# A nanobody at the methionine patch of an XRE family regulator

A methionine sits on a helix of the target, an XRE family transcriptional regulator, with glutamates and arginines close around it. The starting nanobody meets this patch with its three binding loops, CDR1 to CDR3, and part of its framework.

Target: MADAKIKYPEVGQRIRELREMRGFEQLDIANQLGYKSQSTISKWESGVNLPTGKKLILLAEMLDTSTDYILHGKISDTSTKEPTPTIDFKEMAAESMSYDGMPLNDEDIDLIASILETRMKNRDKE

Starting binder: QVQLQESGGGLVQAGGSLRLSCAASGSIDSIRIFGWYRQAPGKEREQVAGIASGGYTYYADSVKGRFTISRDNDTVYLQMNSLKPEDTAVYYCAAASSGGRGFRGPSAYWGQGTQVTVSS

Modelled complex:
Amino acid sequence: MADAKIKYPEVGQRIRELREMRGFEQLDIANQLGYKSQSTISKWESGVNLPTGKKLILLAEMLDTSTDYILHGKISDTSTKEPTPTIDFKEMAAESMSYDGMPLNDEDIDLIASILETRMKNRDKE
Amino acid sequence: QVQLQESGGGLVQAGGSLRLSCAASGSIDSIRIFGWYRQAPGKEREQVAGIASGGYTYYADSVKGRFTISRDNDTVYLQMNSLKPEDTAVYYCAAASSGGRGFRGPSAYWGQGTQVTVSS
Repeated sequence: MADAKIKYPEVGQRIRELREMRGFEQLDIANQLGYKSQSTISKWESGVNLPTGKKLILLAEMLDTSTDYILHGKISDTSTKEPTPTIDFKEMAAESMSYDGMPLNDEDIDLIASILETRMKNRDKE
Repeated sequence: QVQLQESGGGLVQAGGSLRLSCAASGSIDSIRIFGWYRQAPGKEREQVAGIASGGYTYYADSVKGRFTISRDNDTVYLQMNSLKPEDTAVYYCAAASSGGRGFRGPSAYWGQGTQVTVSS
């Protein structure tokens, strides 16, 4: 079984610090965002997965912060919308995706994104 | 082991200002969040403001635009402007490390509090 890799430690740290500062439990966030368990939140806070899309916006609202602070650590006095600087396969896959009619979980999406990134990088070298 | 010492409380007229200070000492390198709470007589303790390790700040709606939290190394401040009688309370500094339950967890640190009294 593949071990989870920490890819986004600074993002995870910011999410956890904001949640803990506000006194929320991980399950509180999961419930508000429509997840069945705290598992997704735990993976965000450990830095294994990245919140993206609609869930990132909802998370920022619940934590009374901006998506830019969560993703990049940038402080703003007003809520600002910055363009996404890059399209990340993992970010795209974190939206509700399916394979052969079956919804993919976060672990499946992470694996798919990792495989695609490797193949794309190898093609670029040719 | 972290120790927190508040100062700067006192009596002030409505519309006035006070600046609270919280000196942190001890093993503060592990501290990731600081906050200010207050408790009026007969009421539950409530969060007033918080500051995260990246500098992000949070304010309760009742104090937004009037209070400012800041941190300079091991000292955390709360600048309180346009004070109202309903701001009268004991103000507590709080600190917590990452990975606990924040200020509500068993590893949170609290000061002894400083009284702020706002007269009408």

Residues are numbered sequentially along each chain, not by an antibody scheme, and the target's methionine is Met21. Every structure here, like every gain, loss or tie, is estimated by computation rather than measured. Each mutant is built on the running best and compared with it.

## The aromatic residues of CDR2

Problem: Binder Tyr56 lies against target Leu18, Thr65, Tyr69 and Ile75, and hydrogen-bonds to the backbone of Asp64 and Thr65. What happens when Y56F removes its hydroxyl?

Solution: The mutant comes out ahead in the prediction and becomes the running best. Phe56 keeps those neighbours without the hydrogen bonds. Elsewhere, binder Arg104 gains a bond to target Gly23, and binder Ser98 loses one to target Arg16. In this largely nonpolar spot, burying the hydroxyl may cost more than its bonds repay.

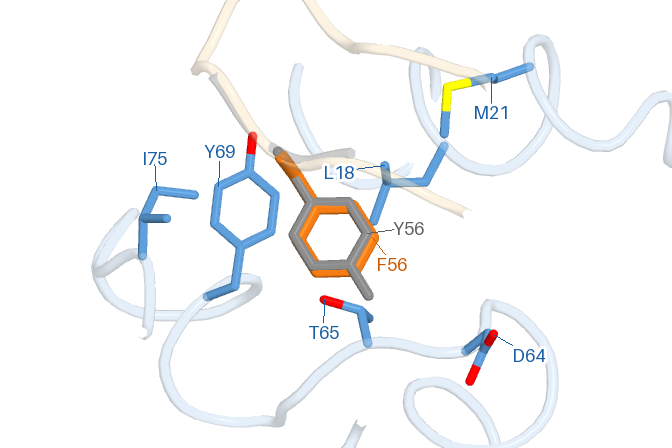
Y56F, with the old side chain gray, the new one orange, and target residues including Leu18, Thr65 and Tyr69 blue. Here and below, any dashes link polar atoms that lie close in one sampled model; the discussion ignores those that don't recur across predictions.

Problem: Binder Ser53 hydrogen-bonds to target Glu17, while binder Tyr58 rests on target Arg22 and Asp64. How do S53R and Y58W fare together?

Solution: The pair falls behind in the prediction. Trp58 adds a hydrogen bond to Asp64, but Arg53 finds no lasting partner. Losing the Glu17 bonds may matter, though neither swap is tested alone.

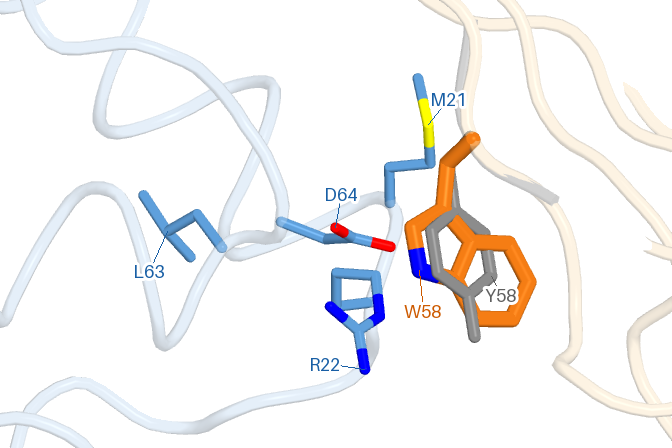
Y58W beside target Met21, Arg22 and Asp64.

## Around the target's Glu20

Problem: Binder Gly102 only grazes target Glu20. What does G102Q do?

Solution: It lands far behind. Gln102 bonds to target Gly23 and Glu25, but binder Arg101 loses its salt bridge to Glu25 and binder Gly100 its bond to Glu20. The loop may depend on a shape that glycine adopts easily.

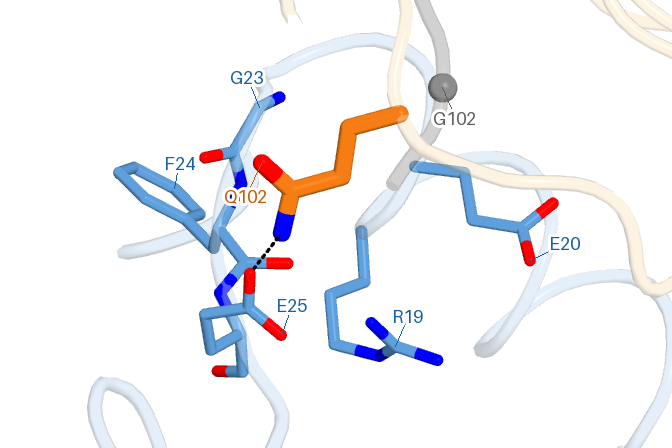
G102Q near target Glu20, Gly23 and Glu25.

Problem: Binder Ile33 nestles against target Glu17, Glu20 and Met21. What follows when I33V shortens it by a carbon?

Solution: The prediction puts this mutant far behind. It cannot be placed reliably on the target, so there are no contacts to interpret. Isoleucine's extra reach may help seat the binder.

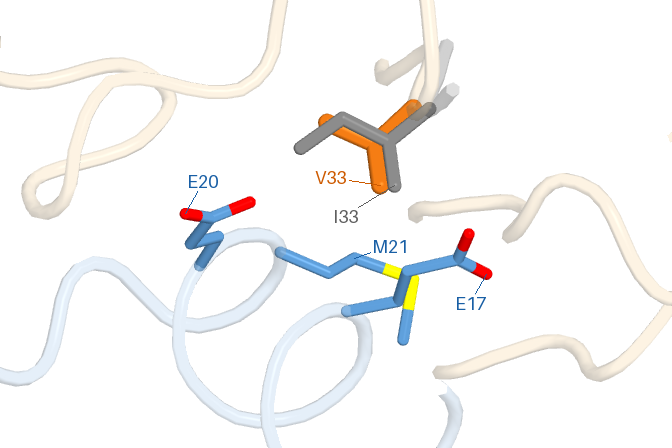
I33V with target Glu17, Glu20 and Met21.

## Small side chains in CDR2 and CDR3

Problem: Binder Ala52 makes only faint contact with target Glu17, Leu18, Met21 and Tyr69. Where does A52L leave the design?

Solution: Ahead in the prediction, so the swap joins the running best. Leu52 presses against Glu17, Leu18 and Met21, and binder Phe56 and Tyr58 now reach Met21 too. Filling this space with hydrocarbon probably outweighs the bonds to Glu17 that binder Ser53 gives up.

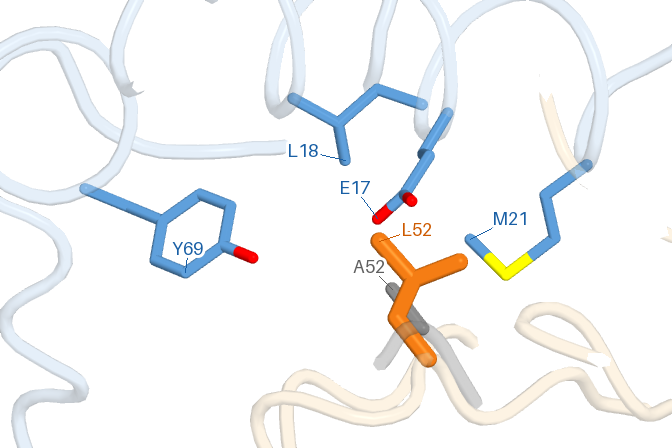
A52L among target Glu17, Leu18, Met21 and Tyr69.

Problem: Binder Gly54 just brushes target Ile75. What comes of adding a ring with G54Y?

Solution: The mutant trails by a wide margin. Tyr54 still only brushes Ile75, and binder Leu52 gains contact with target Tyr69. The contacts do not explain the drop, though so large a residue may strain the loop.

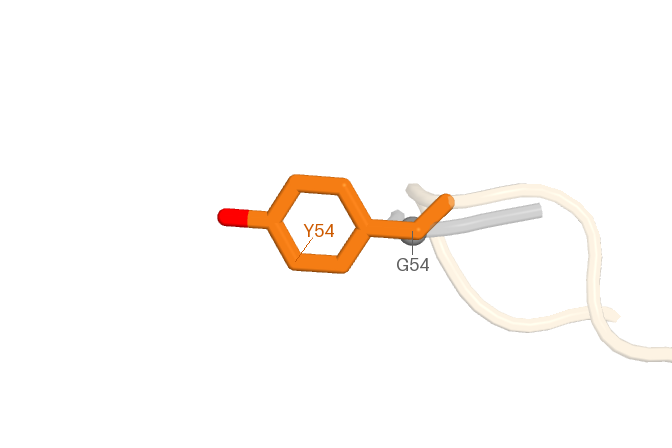
G54Y, with no target residue near enough to draw.

Problem: Back at binder Gly102, on the fringe of target Glu20, how does the shorter amide of G102N do?

Solution: It comes out behind. Asn102 merely skims target Glu20 and Gly23, and no contact is lost, so the loop's shape is again the likelier cause.

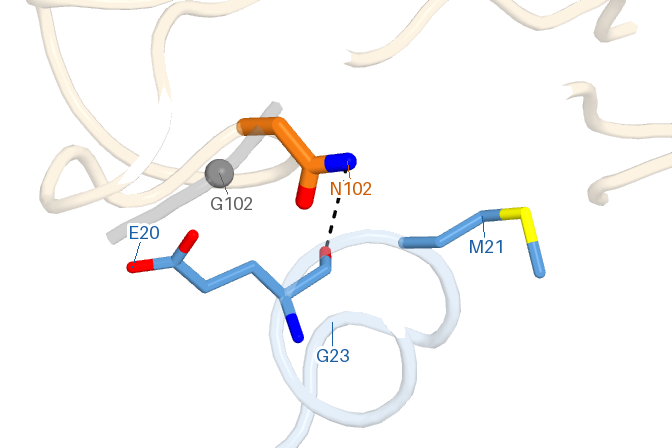
G102N near target Glu20, Met21 and Gly23.

## The surface by the target's Leu18

Problem: Binder Phe56 now touches target Leu18, Met21, Thr65 and Tyr69. What is the effect of F56R?

Solution: Arginine finishes far behind in the prediction, with no dependable model of the complex. A charge probably sits poorly among these mostly nonpolar neighbours.

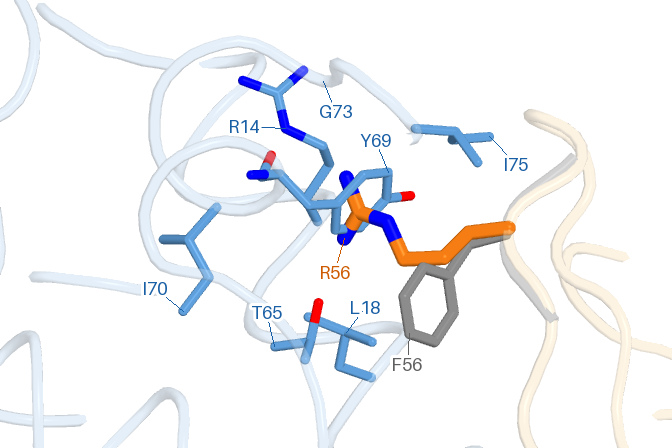
F56R laid onto the earlier design's pose, near target Arg14, Leu18, Thr65 and Tyr69.

Problem: Suppose F56A instead takes the ring away from those same target residues. What then?

Solution: The mutant comes out about level, and Phe56 stays. Ala56 touches only target Tyr69, and binder Phe103 leaves target Met21. Apparently the ring is dispensable, and staying nonpolar matters more here than size.

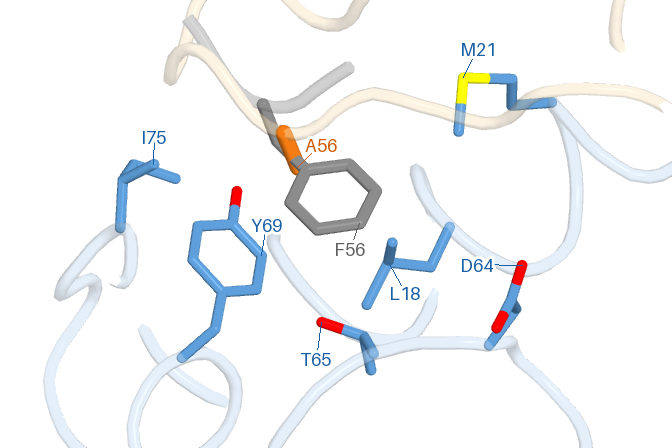
F56A with target Leu18, Met21, Thr65 and Tyr69.

## The flanks at the target's Glu20 and Tyr69

Problem: The backbone of binder Gly99 hydrogen-bonds to target Glu20. How does G99L compare?

Solution: The prediction places it behind. Leu99 holds no stable contact, and both it and binder Gly100 lose their Glu20 bonds, although binder Ser98 gains a backbone bond to target Arg16. A side chain here likely shifts the loop.

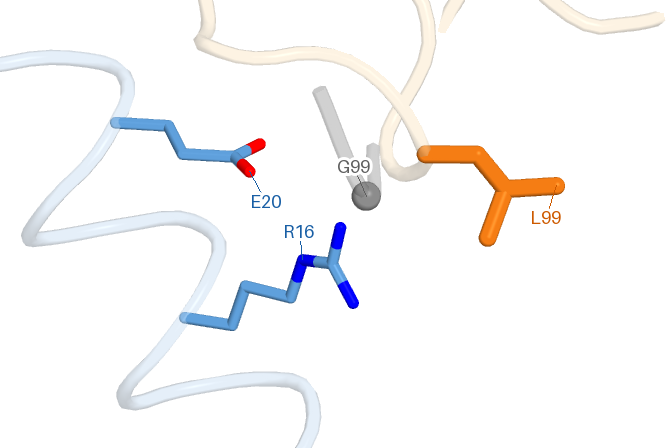
G99L near target Arg16 and Glu20.

Problem: Binder Ile31 has no regular partner on the target, and binder Gly54 hardly reaches target Ile75. What do I31L and G54S do together?

Solution: They come out ahead, and both enter the running best. Ser54 rests on target Tyr69 and hydrogen-bonds to it, Leu31 stays unengaged, and binder Phe103 slips off target Met21. The new bond is a plausible cause, but the credit cannot be divided.

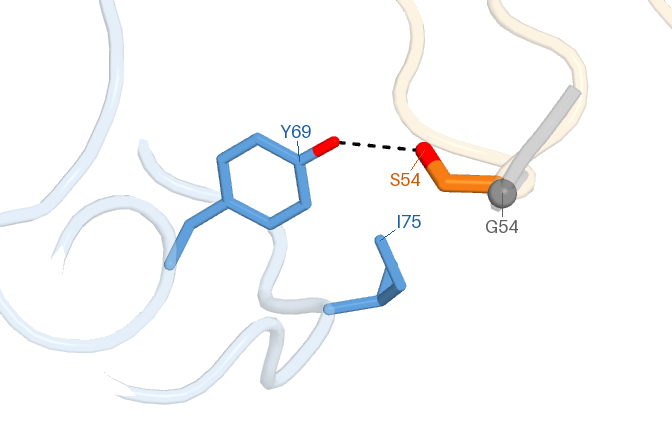
G54S beside target Tyr69 and Ile75.

Problem: Binder Ser54 bonds to target Tyr69, and binder Arg104 to the backbone of target Gly23. What if S54G and R104G make both glycine?

Solution: This mutant drops behind. Both bonds vanish, as does the salt bridge from binder Arg101 to target Glu25, and contacts gained elsewhere seem not to compensate. Either swap could be responsible.

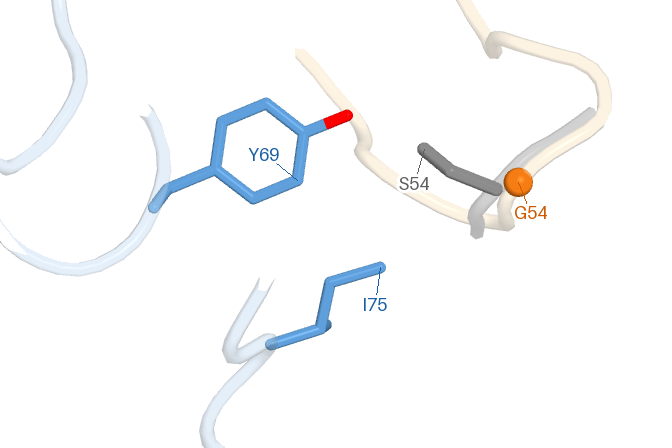
S54G beside target Tyr69 and Ile75.

## Along the target's helix

Problem: Binder Leu52 sits against target Glu17, Leu18 and Met21. How does the similarly shaped aspartate of L52D fare?

Solution: Far behind in the prediction. Asp52 bonds to target Tyr69 but brings its negative charge close to Glu17, while binder Phe56 and Tyr58 lose Met21. Repulsion and lost nonpolar contact are the likely costs, even with binder Ser53 bonding to Glu17 again.

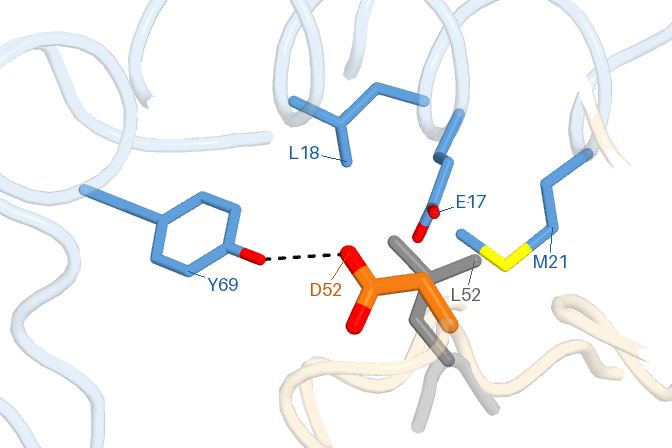
L52D among target Glu17, Leu18, Met21 and Tyr69.

Problem: And L52I, which offers the same target residues an isomer of leucine?

Solution: It comes out behind. Ile52 keeps leucine's partners, but binder Ser54 no longer rests on target Tyr69. Branching nearer the backbone may disturb the local fit.

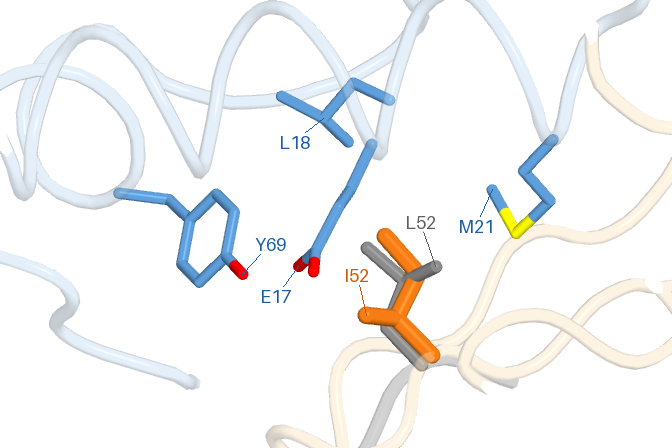
L52I among target Glu17, Leu18, Met21 and Tyr69.

Problem: Binder Phe56 covers target Leu18, Met21, Thr65, Tyr69 and Ile75, and binder Tyr58 meets target Met21, Arg22 and Asp64. What results from F56Y with Y58R?

Solution: The pair ends up far behind. Tyr56 hydrogen-bonds to Asp64 and Thr65, and Arg58 forms a salt bridge with Asp64 but approaches the positive Arg22. That repulsion may add to the cost of the hydroxyl, whose removal helped earlier.

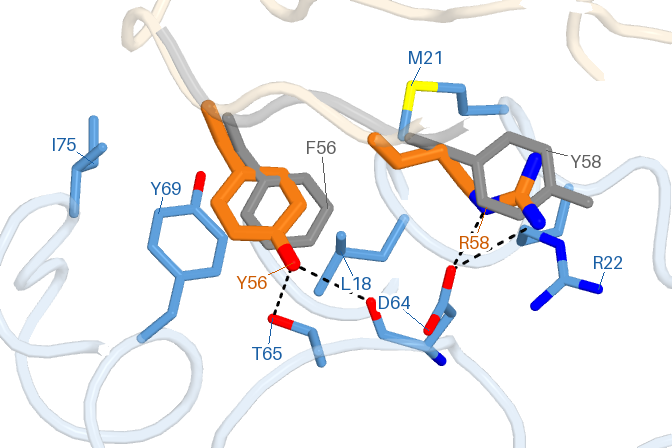
F56Y and Y58R with target Met21, Arg22, Asp64 and Thr65.

Problem: Binder Ser98 hydrogen-bonds to target Arg16 and leans on target Glu17. What does S98R bring?

Solution: The mutant is behind in the prediction. Arg98 only skirts target Gln13, and binder Arg32 no longer lies against Glu17. A long cation probably fits poorly beside Arg16.

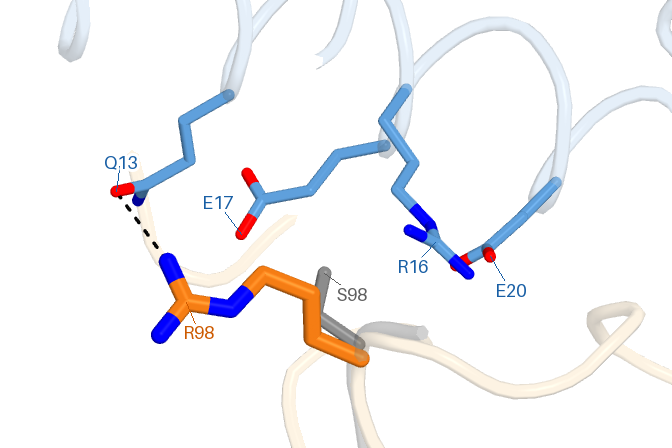
S98R near target Gln13, Arg16, Glu17 and Glu20.

## The whole interface

The overall best carries I31L, A52L, G54S and Y56F. It comes out far ahead of the start in the prediction, with a confidently modelled interface.

Final binder: QVQLQESGGGLVQAGGSLRLSCAASGSIDSLRIFGWYRQAPGKEREQVAGILSSGFTYYADSVKGRFTISRDNDTVYLQMNSLKPEDTAVYYCAAASSGGRGFRGPSAYWGQGTQVTVSS

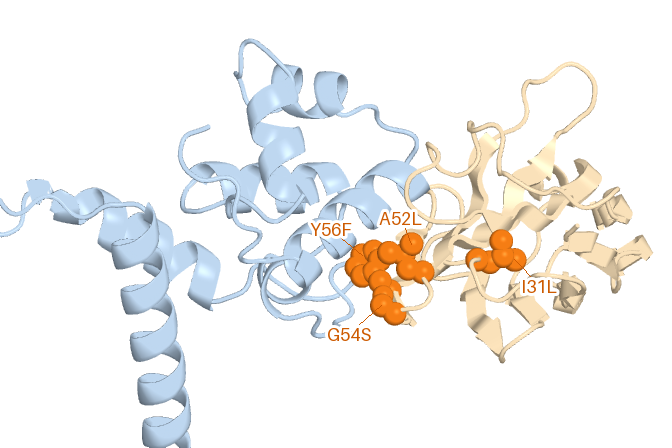
The final complex, with the target pale blue, the binder pale orange and the changed side chains as orange spheres.

What does this target want? The predictions favor nonpolar cover over its Leu18 and Met21. On the binder, that means isoleucine rather than valine at 33, leucine rather than alanine or isoleucine at 52, and a nonpolar residue at 56, where alanine does about as well as phenylalanine. Binder Tyr58 completes the cover, though it is only ever varied alongside another swap.

Around this core, the favored design pairs binder Arg32, Lys64 and Arg101 with target Glu17, Asp64 and Glu25, respectively. Binder Ser54 and Ser98 offer small hydrogen-bonding groups to target Tyr69 and Arg16, while binder Gln47 and Arg104 bond to the target's backbone.

The predictions disfavor charge at binder positions 52 and 56, tyrosine at 54, arginine at 98, and replacing Gly99 or Gly102. An added hydrogen bond or salt bridge is no guarantee of a predicted gain, so weigh it against what the swap disturbs nearby.